Editing a minibinder against a DUF4160 protein

The target is a DUF4160 domain-containing protein from Chitinophagaceae, with this sequence: MPTLHLFEGIKVEVYSRDHLPPHVHVRYGGDEALLEIQSGAILAGHLPVSVLRKCRKWMKEDGITAWLLQNFYVLNPGLKK

The starting design is a 78-residue minibinder: MSAVEEFEEILRELKEFFLRQGGTREAMLEAQNIAFDTLDEIADAEGDKEIDDELDRLLMDFINELRAMVKEHEAEQQ

Predicted complex (target, then binder):
């Protein structure tokens, strides 16, 4: 299960055999949320706002959204169609 | 107007926007993004942890409220 990024105790992961829309699983402590890759919006779960803000800022850095989408579809190739 | 009161007013306006758009998931995602961006601007200007913690609490409550309304709306369409 590939962790794409780890910082400040925050793990950002992409899973195979997942579902649309393209999203990352963000873990912090014992909590988890699903963030939509293109918007950064919270699809499911709960995390502290400070964690969500840090993760969203990282996701919006140059090239990161595209890189996350690439990894999502590498692990979920059937969803790209 | 304090930073907290300013953010409360903006969140109220975003909820009105969300409702005017029909309370859809798309409107919720847009309102979430605007709220996060607004919080970042206010927090960058303040630099006070107690104020930042209150702003975070307000945003979390707002997110949860919108998610609940979208969930109810989607249930009614089934």
């Amino acid at each position: 299960m590939p962790t794409l990024h780890l910082f400040e105790g925050i793990k950002v992961e992409v899973y195979s055999r997942d579902h649309l829309p393209p999203h990352v699983h963000v873990r912090y402590g014992g909590d988890e949320a699903l963030l939509e890759i293109q918007s950064g919006a919270i699809l499911a779960g709960h995390l502290p706002v400070s964690v969500l803000r840090k993760c969203r800022k990282w996701m919006k850095e140059d090239g990161i959204t595209a890189w996350l989408l690439q990894n999502f579809y590498v692990l979920n190739p059937g969803l790209k169609k | 107007m304090s930073a907290v009161e300013e953010f409360e007013e903006i969140l109220r306006e975003l909820k009105e926007f969300f409702l005017r758009q029909g309370g859809t998931r798309e409107a919720m995602l847009e309102a979430q993004n605007i709220a996060f961006d607004t919080l970042d601007e206010i927090a960058d200007a303040e630099g006070d942890k107690e104020i930042d913690d209150e702003l975070d609490r307000l945003l979390m409550d707002f997110i949860n409220e919108l998610r609940a309304m979208v969930k109810e709306h989607e249930a009614e369409q089934q």

Every target–binder structure here is a computed model, and every binding outcome is a prediction rather than a measurement.

With the starting design as the current lead, what happens when the binder has isoleucine in place of Leu29 and methionine in place of Phe36? Predicted binding is reduced. Either side chain at position 29 rests on the target's Ala41. Phe36, however, lies against the target's Ile42, Leu52, Arg53 and Arg56, and methionine keeps only Arg56. Losing the broad ring is the likelier cause, although the edits come together.

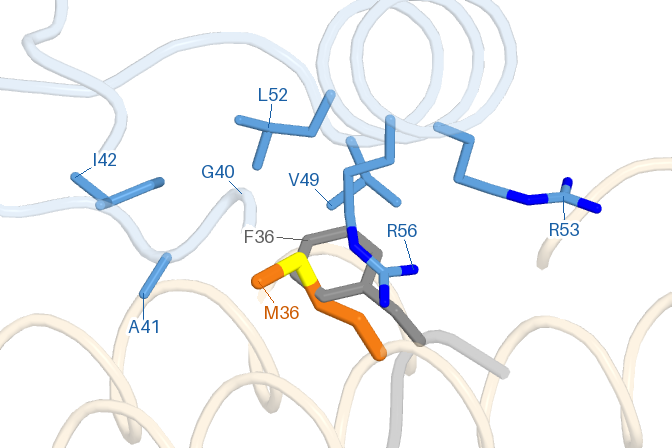
Methionine in place of Phe36 near target Ile42, Leu52, Arg53 and Arg56, with the old side chain gray, the new one orange and target residues blue. Each close-up shows one of several predicted models, with close polar atoms joined by dashes; the text goes by what most predictions agree on, which may be fewer bonds.

How does the binder fare with alanine in place of Asp37 and glutamate in place of Asp40? It scores far below the current lead. Asp37 forms a salt bridge with target Lys60, and Asp40 with target Arg53. The variant cannot be placed reliably, but removing one charge and extending the other may upset both pairings.

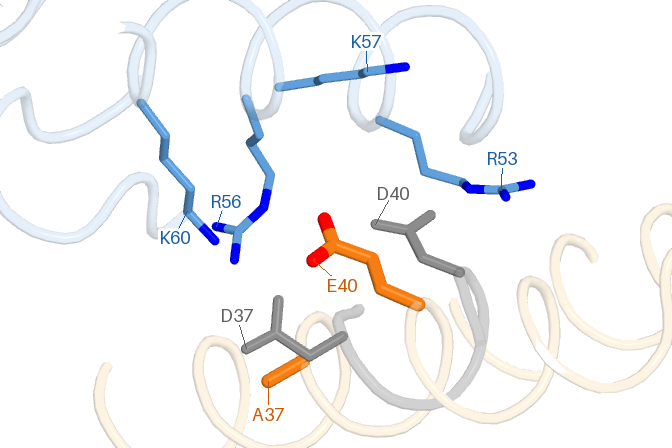
Alanine and glutamate in place of Asp37 and Asp40, near target Arg53, Lys57 and Lys60.

What follows from lysine in place of Phe36 and proline in place of Leu39? The modelled interaction gets much weaker, and its geometry is uncertain. Both original binder residues lean on target Arg53. Lysine brings positive charge toward a positive surface, and proline may distort the binder's second helix.

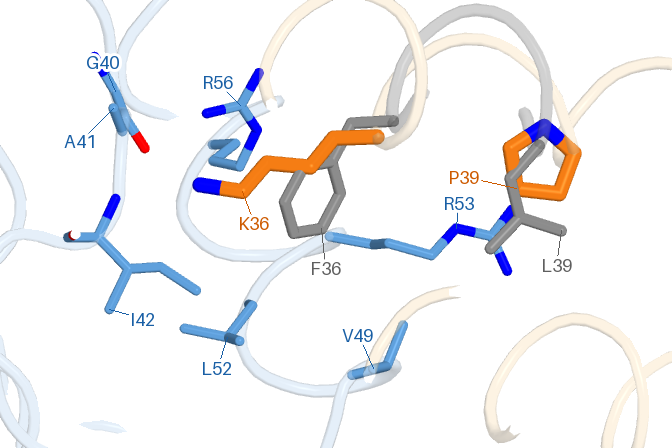
Lysine and proline in place of Phe36 and Leu39, overlaid on the earlier pose near target Arg53 and Arg56.

What does aspartate in place of the binder's Asn33 do? Predicted binding is essentially unchanged, and the edit is not kept. A hydrogen bond to target Arg56 is now accompanied by salt bridges to Arg56 and Lys60. Meanwhile, binder Asp37 and Asp56 lose their bridges to target Lys60 and Arg53, so gains and losses may cancel.

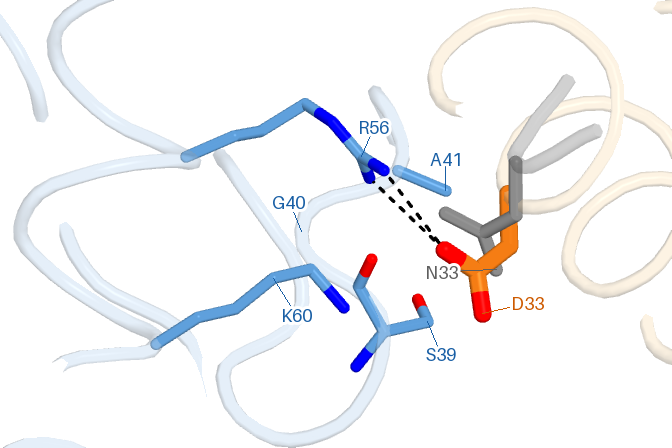
Aspartate in place of Asn33, near target Ser39, Arg56 and Lys60.

Where does a design with tyrosine in place of Leu29 and methionine in place of Phe36 land? It scores below the current lead, with no dependable picture of its contacts. Tyrosine adds bulk where leucine meets target Ala41, and methionine again removes the binder's well-packed ring. Either could contribute.

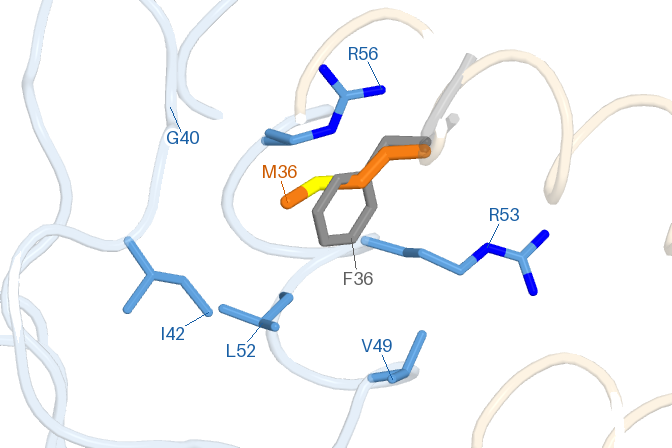
Methionine in place of Phe36, near target Ile42, Leu52 and Arg56.

What is the effect of tryptophan in place of Asn33? The modelled interaction gets weaker. The binder's asparagine hydrogen-bonds to target Arg56, and a large indole may fit poorly in that space, though its position is unresolved.

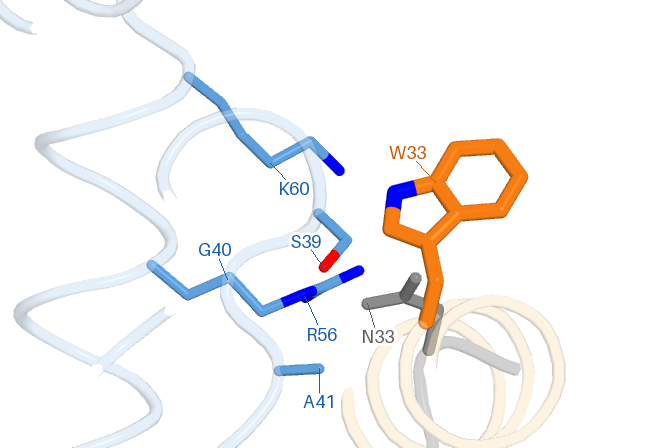
Tryptophan in place of Asn33, near target Ser39, Ala41 and Arg56.

What if the binder carries threonine in place of Gln32 and tyrosine in place of Asp40? Predicted binding is greatly reduced. Gln32 hydrogen-bonds to the backbone of target Ile42, while Asp40 pairs with target Arg53 and lies against Lys57. The new contacts are uncertain, but threonine may be too short for the hydrogen bond, and tyrosine lacks the charge for the salt bridge.

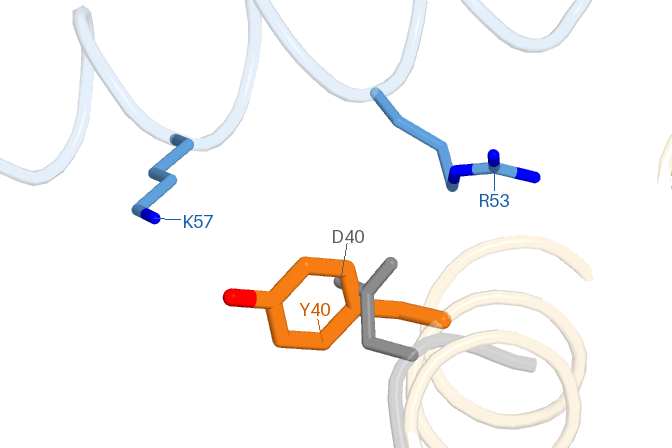
Tyrosine in place of Asp40, near target Arg53 and Lys57.

How do arginine in place of Leu29 and methionine in place of Phe36 compare with the current lead? The design scores far below it and settles into no clear arrangement. It fares worse than the versions pairing Met36 with isoleucine or tyrosine, which suggests that a long, charged side chain is ill suited to the spot beside target Ala41.

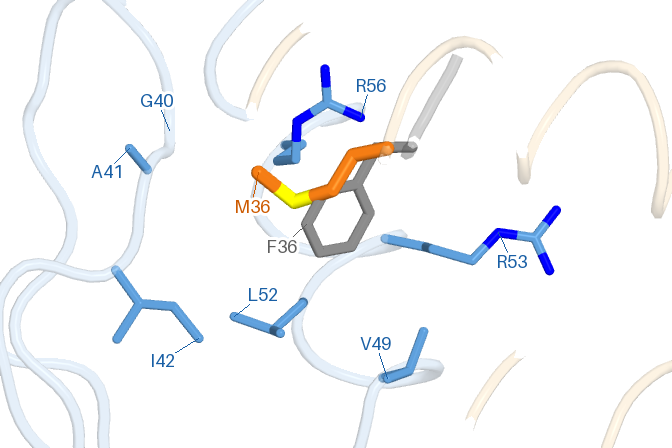
Methionine in place of Phe36, near target Ala41, Ile42 and Arg53.

What comes of combining tryptophan in place of Asn33 with tyrosine in place of Asp56? The modelled interaction becomes far weaker. Asp56, on the binder's third helix, touches target Val49 and pairs with Arg53. Tryptophan alone costs less, so tyrosine probably adds harm, perhaps through bulk, though no reliable structure confirms this.

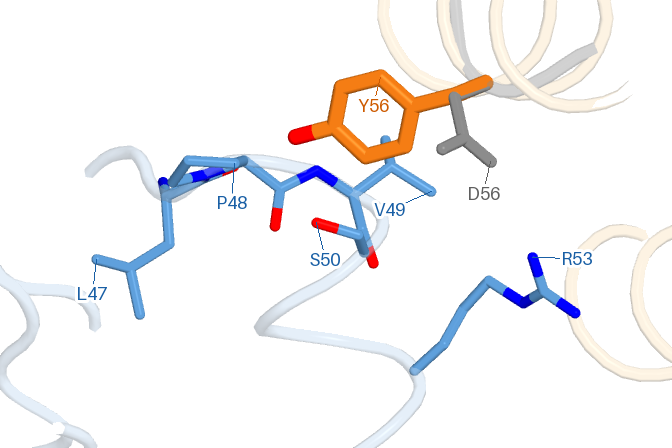
Tyrosine in place of Asp56, overlaid on the earlier pose near target Val49 and Arg53.

What about glutamate in place of Gln32 and phenylalanine in place of Leu39? Predicted binding is sharply reduced, leaving the binder's placement in doubt. Glutamate cannot donate a side-chain hydrogen bond, which may matter at the backbone of target Ile42. Phenylalanine may crowd target Arg53, where leucine fits.

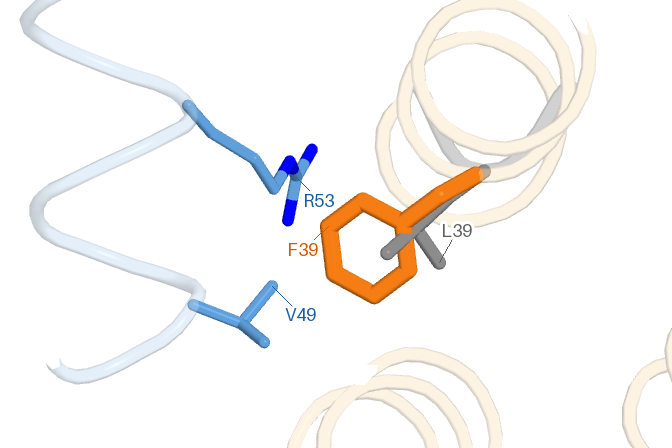
Phenylalanine in place of Leu39, overlaid on the earlier pose near target Val49 and Arg53.

How does the binder respond to methionine in place of Phe36 and glutamate in place of Arg67? It scores far below the current lead. Arg67 lies against target Ala44 and hydrogen-bonds to the backbone of Gly45. The variant's contacts are unclear, but a shorter, acidic side chain probably forfeits that bond on top of the lost ring.

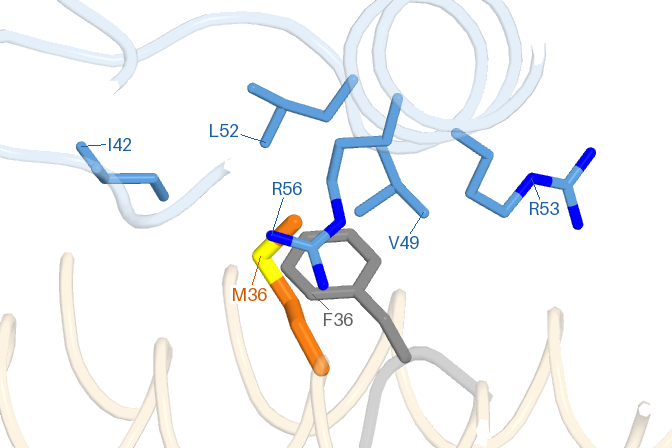
Methionine in place of Phe36, near target Val49, Leu52 and Arg53.

What happens with tyrosine in place of both Phe36 and Leu39? The modelled interaction gets much weaker, and no trustworthy complex emerges. Position 36 stays aromatic, but its new hydroxyl may sit badly near the target's nonpolar Ile42 and Leu52. The larger residue at 39 could equally be responsible, by crowding target Arg53.

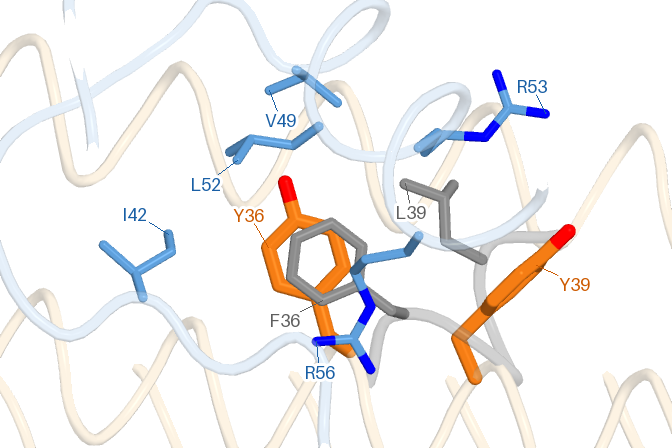
Tyrosines in place of Phe36 and Leu39, near target Ile42, Leu52 and Arg53.

What do serine in place of Asn33 and alanine in place of Glu46 do? Predicted binding is improved, and this design replaces the starting one as the current lead. Serine only grazes target Ser39 and Arg56, and binder position 46 has no lasting contact in either form. Binder Gln32 gains packing against target Ala41 and Ile42, while binder Phe36, Leu59 and Met60 each lose some. These contacts do not clearly explain the gain, and neither edit can take sole credit.

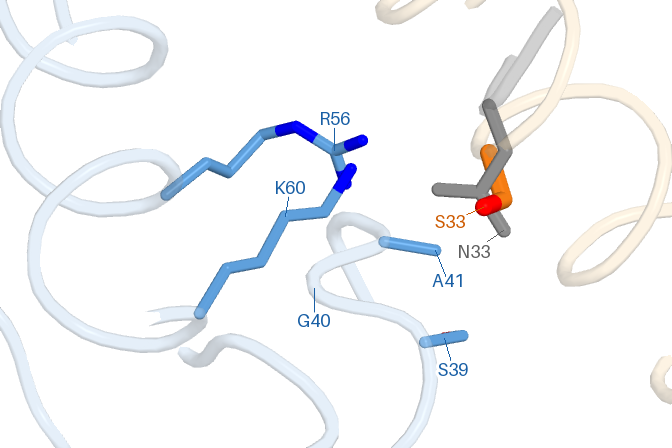
Serine in place of Asn33, near target Ser39 and Arg56.

Building on that design, what is the result of isoleucine in place of Leu29 and serine in place of Ala43? The variant scores below the current lead. Position 29 still meets target Ala41 and Leu43, and binder position 43 still just brushes target Arg53. The edited sites thus explain little, although binder Asp56 loses its salt bridge to that arginine.

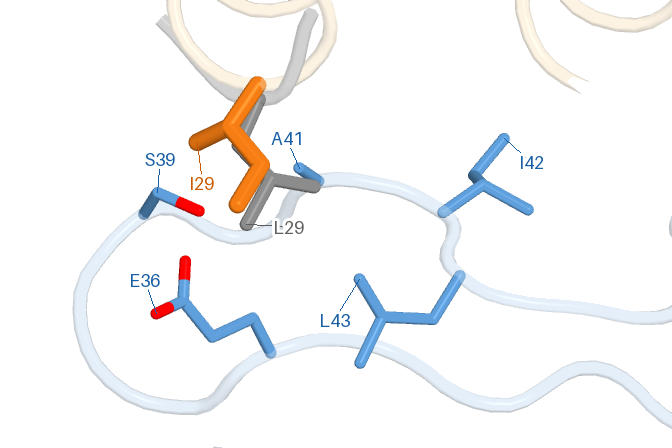
Isoleucine in place of Leu29, near target Ala41 and Leu43.

What if the binder takes aspartate in place of Ser33 and serine in place of Asn64? Predicted binding is greatly reduced. Ser33 makes only glancing contact with target Ser39 and Arg56, as Asn64 does with target His46. Aspartate at 33 is tolerated in the starting design, and with the new geometry uncertain, this large loss remains unexplained.

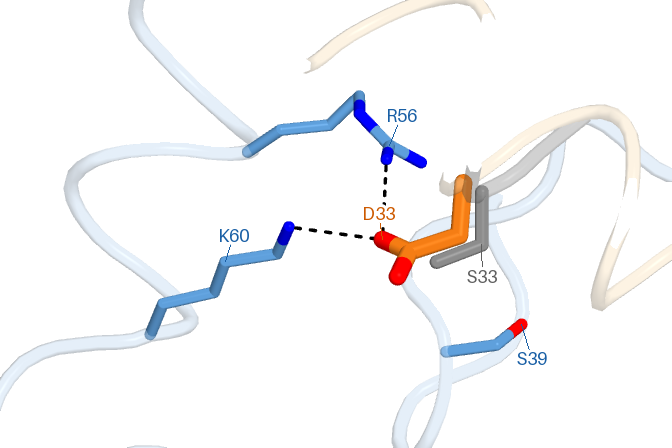
Aspartate in place of Ser33, near target Ser39, Arg56 and Lys60.

How does a design fare with tyrosine in place of Asp40 and asparagine in place of Arg67? Its modelled interaction is far weaker, with no well-defined fit. The edits probably cost the binder both a salt bridge to target Arg53 and a hydrogen bond to the backbone of target Gly45.

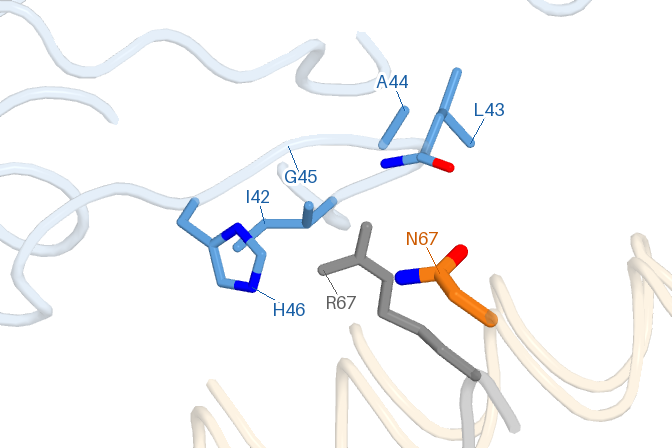
Asparagine in place of Arg67, near target Ala44, Gly45 and His46.

What follows from alanine in place of Gln32 and leucine in place of Met60? The design scores far below the current lead. Alanine cannot reproduce glutamine's hydrogen bond to target Ile42 and offers less surface to Ala41. Leucine may also meet target Val49 differently from methionine, but the model is too uncertain to say.

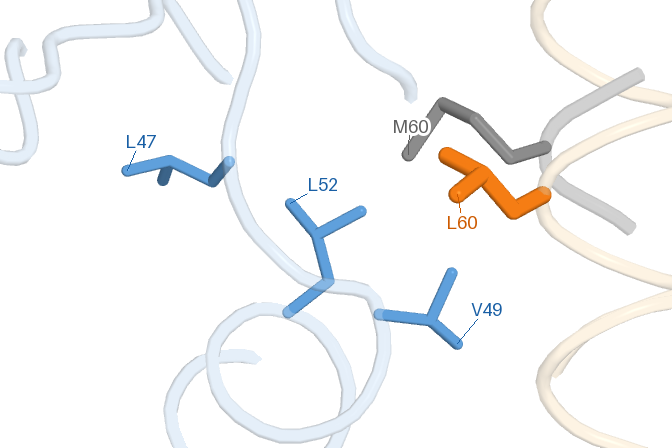
Leucine in place of Met60, near target Leu47, Val49 and Leu52.

What does asparagine in place of the binder's Asp56 do? The modelled interaction gets much stronger, and this design becomes the current lead. Asparagine keeps the contact with target Val49 and exchanges the salt bridge to Arg53 for a hydrogen bond. Binder Asp52 now pairs with that arginine, and binder Ser33 gains a hydrogen bond to the backbone of target Ser39. The gain belongs to this lone edit, plausibly because a neutral amide holds Arg53 while letting a neighboring acid supply the charge.

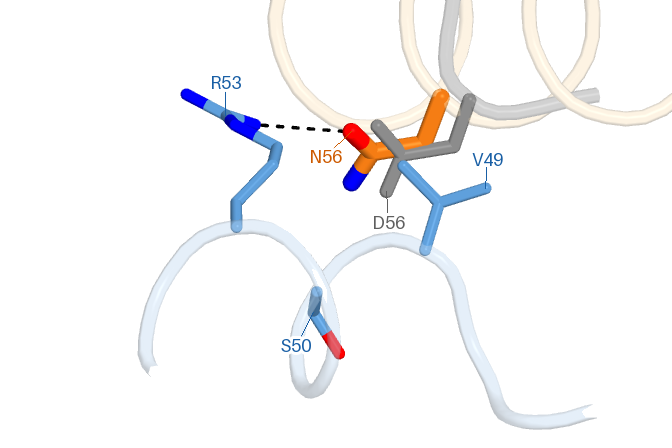
Asparagine in place of Asp56, near target Val49, Ser50 and Arg53.

What happens with valine in place of Ser33 and serine in place of Met60? Predicted binding is improved, and both edits are kept. Valine trades serine's hydrogen bond for packing against target Ser39 and Ala41. Ser60 only skims target Val49, whereas methionine rests on both Val49 and His46. Elsewhere, binder Arg25 gains a hydrogen bond to the backbone of target Leu43, and binder Phe36 and Asp40 regain contact with target Ile42 and Lys57, respectively. The second helix may be better seated, but the edits' contributions cannot be separated.

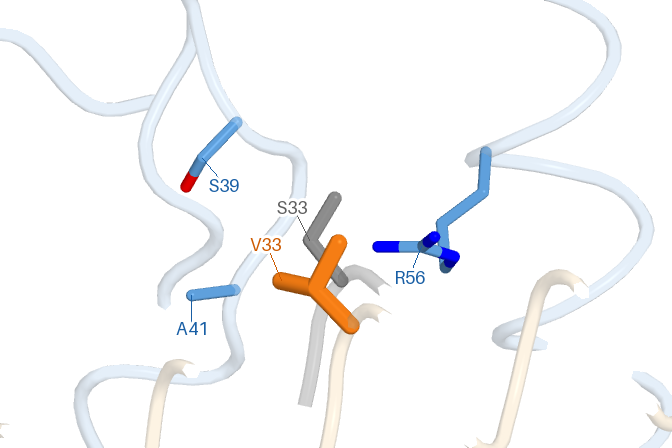
Valine in place of Ser33, near target Ser39, Ala41 and Arg56.

That design, carrying Val33, Ala46, Asn56 and Ser60, is the best overall. It scores far above the starting design, and its interface is predicted with confidence. Its sequence is: MSAVEEFEEILRELKEFFLRQGGTREAMLEAQVIAFDTLDEIADAAGDKEIDDELNRLLSDFINELRAMVKEHEAEQQ

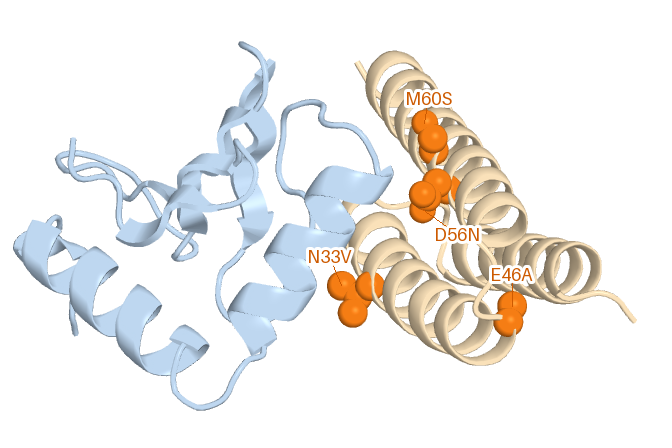
The final complex, with the target pale blue, the binder pale orange and the side chains that differ from the start as orange spheres.

The predictions favor a binder with phenylalanine at 36, set among target Ile42, Leu52, Arg53 and Arg56, and leucines at 29, 39 and 59 against target Ala41, Arg53 and Val49. Binder aspartates at 37, 40, 44 and 52 complement the target's basic helix, which presents Arg53, Arg56, Lys57 and Lys60. The binder's long hydrogen-bond donors Arg25, Gln32 and Arg67 reach the target's loop backbone at Leu43, Ile42 and Gly45. More negative charge is not automatically favored: binder position 56 does much better with neutral asparagine, and the improved designs carry compact, uncharged serine or valine at 33.

The predictions argue against tryptophan at binder position 33 and, from paired edits only, against replacing Phe36, Gln32, Asp40 or Arg67, or introducing arginine at 29, proline or an aromatic ring at 39, or tyrosine at 56.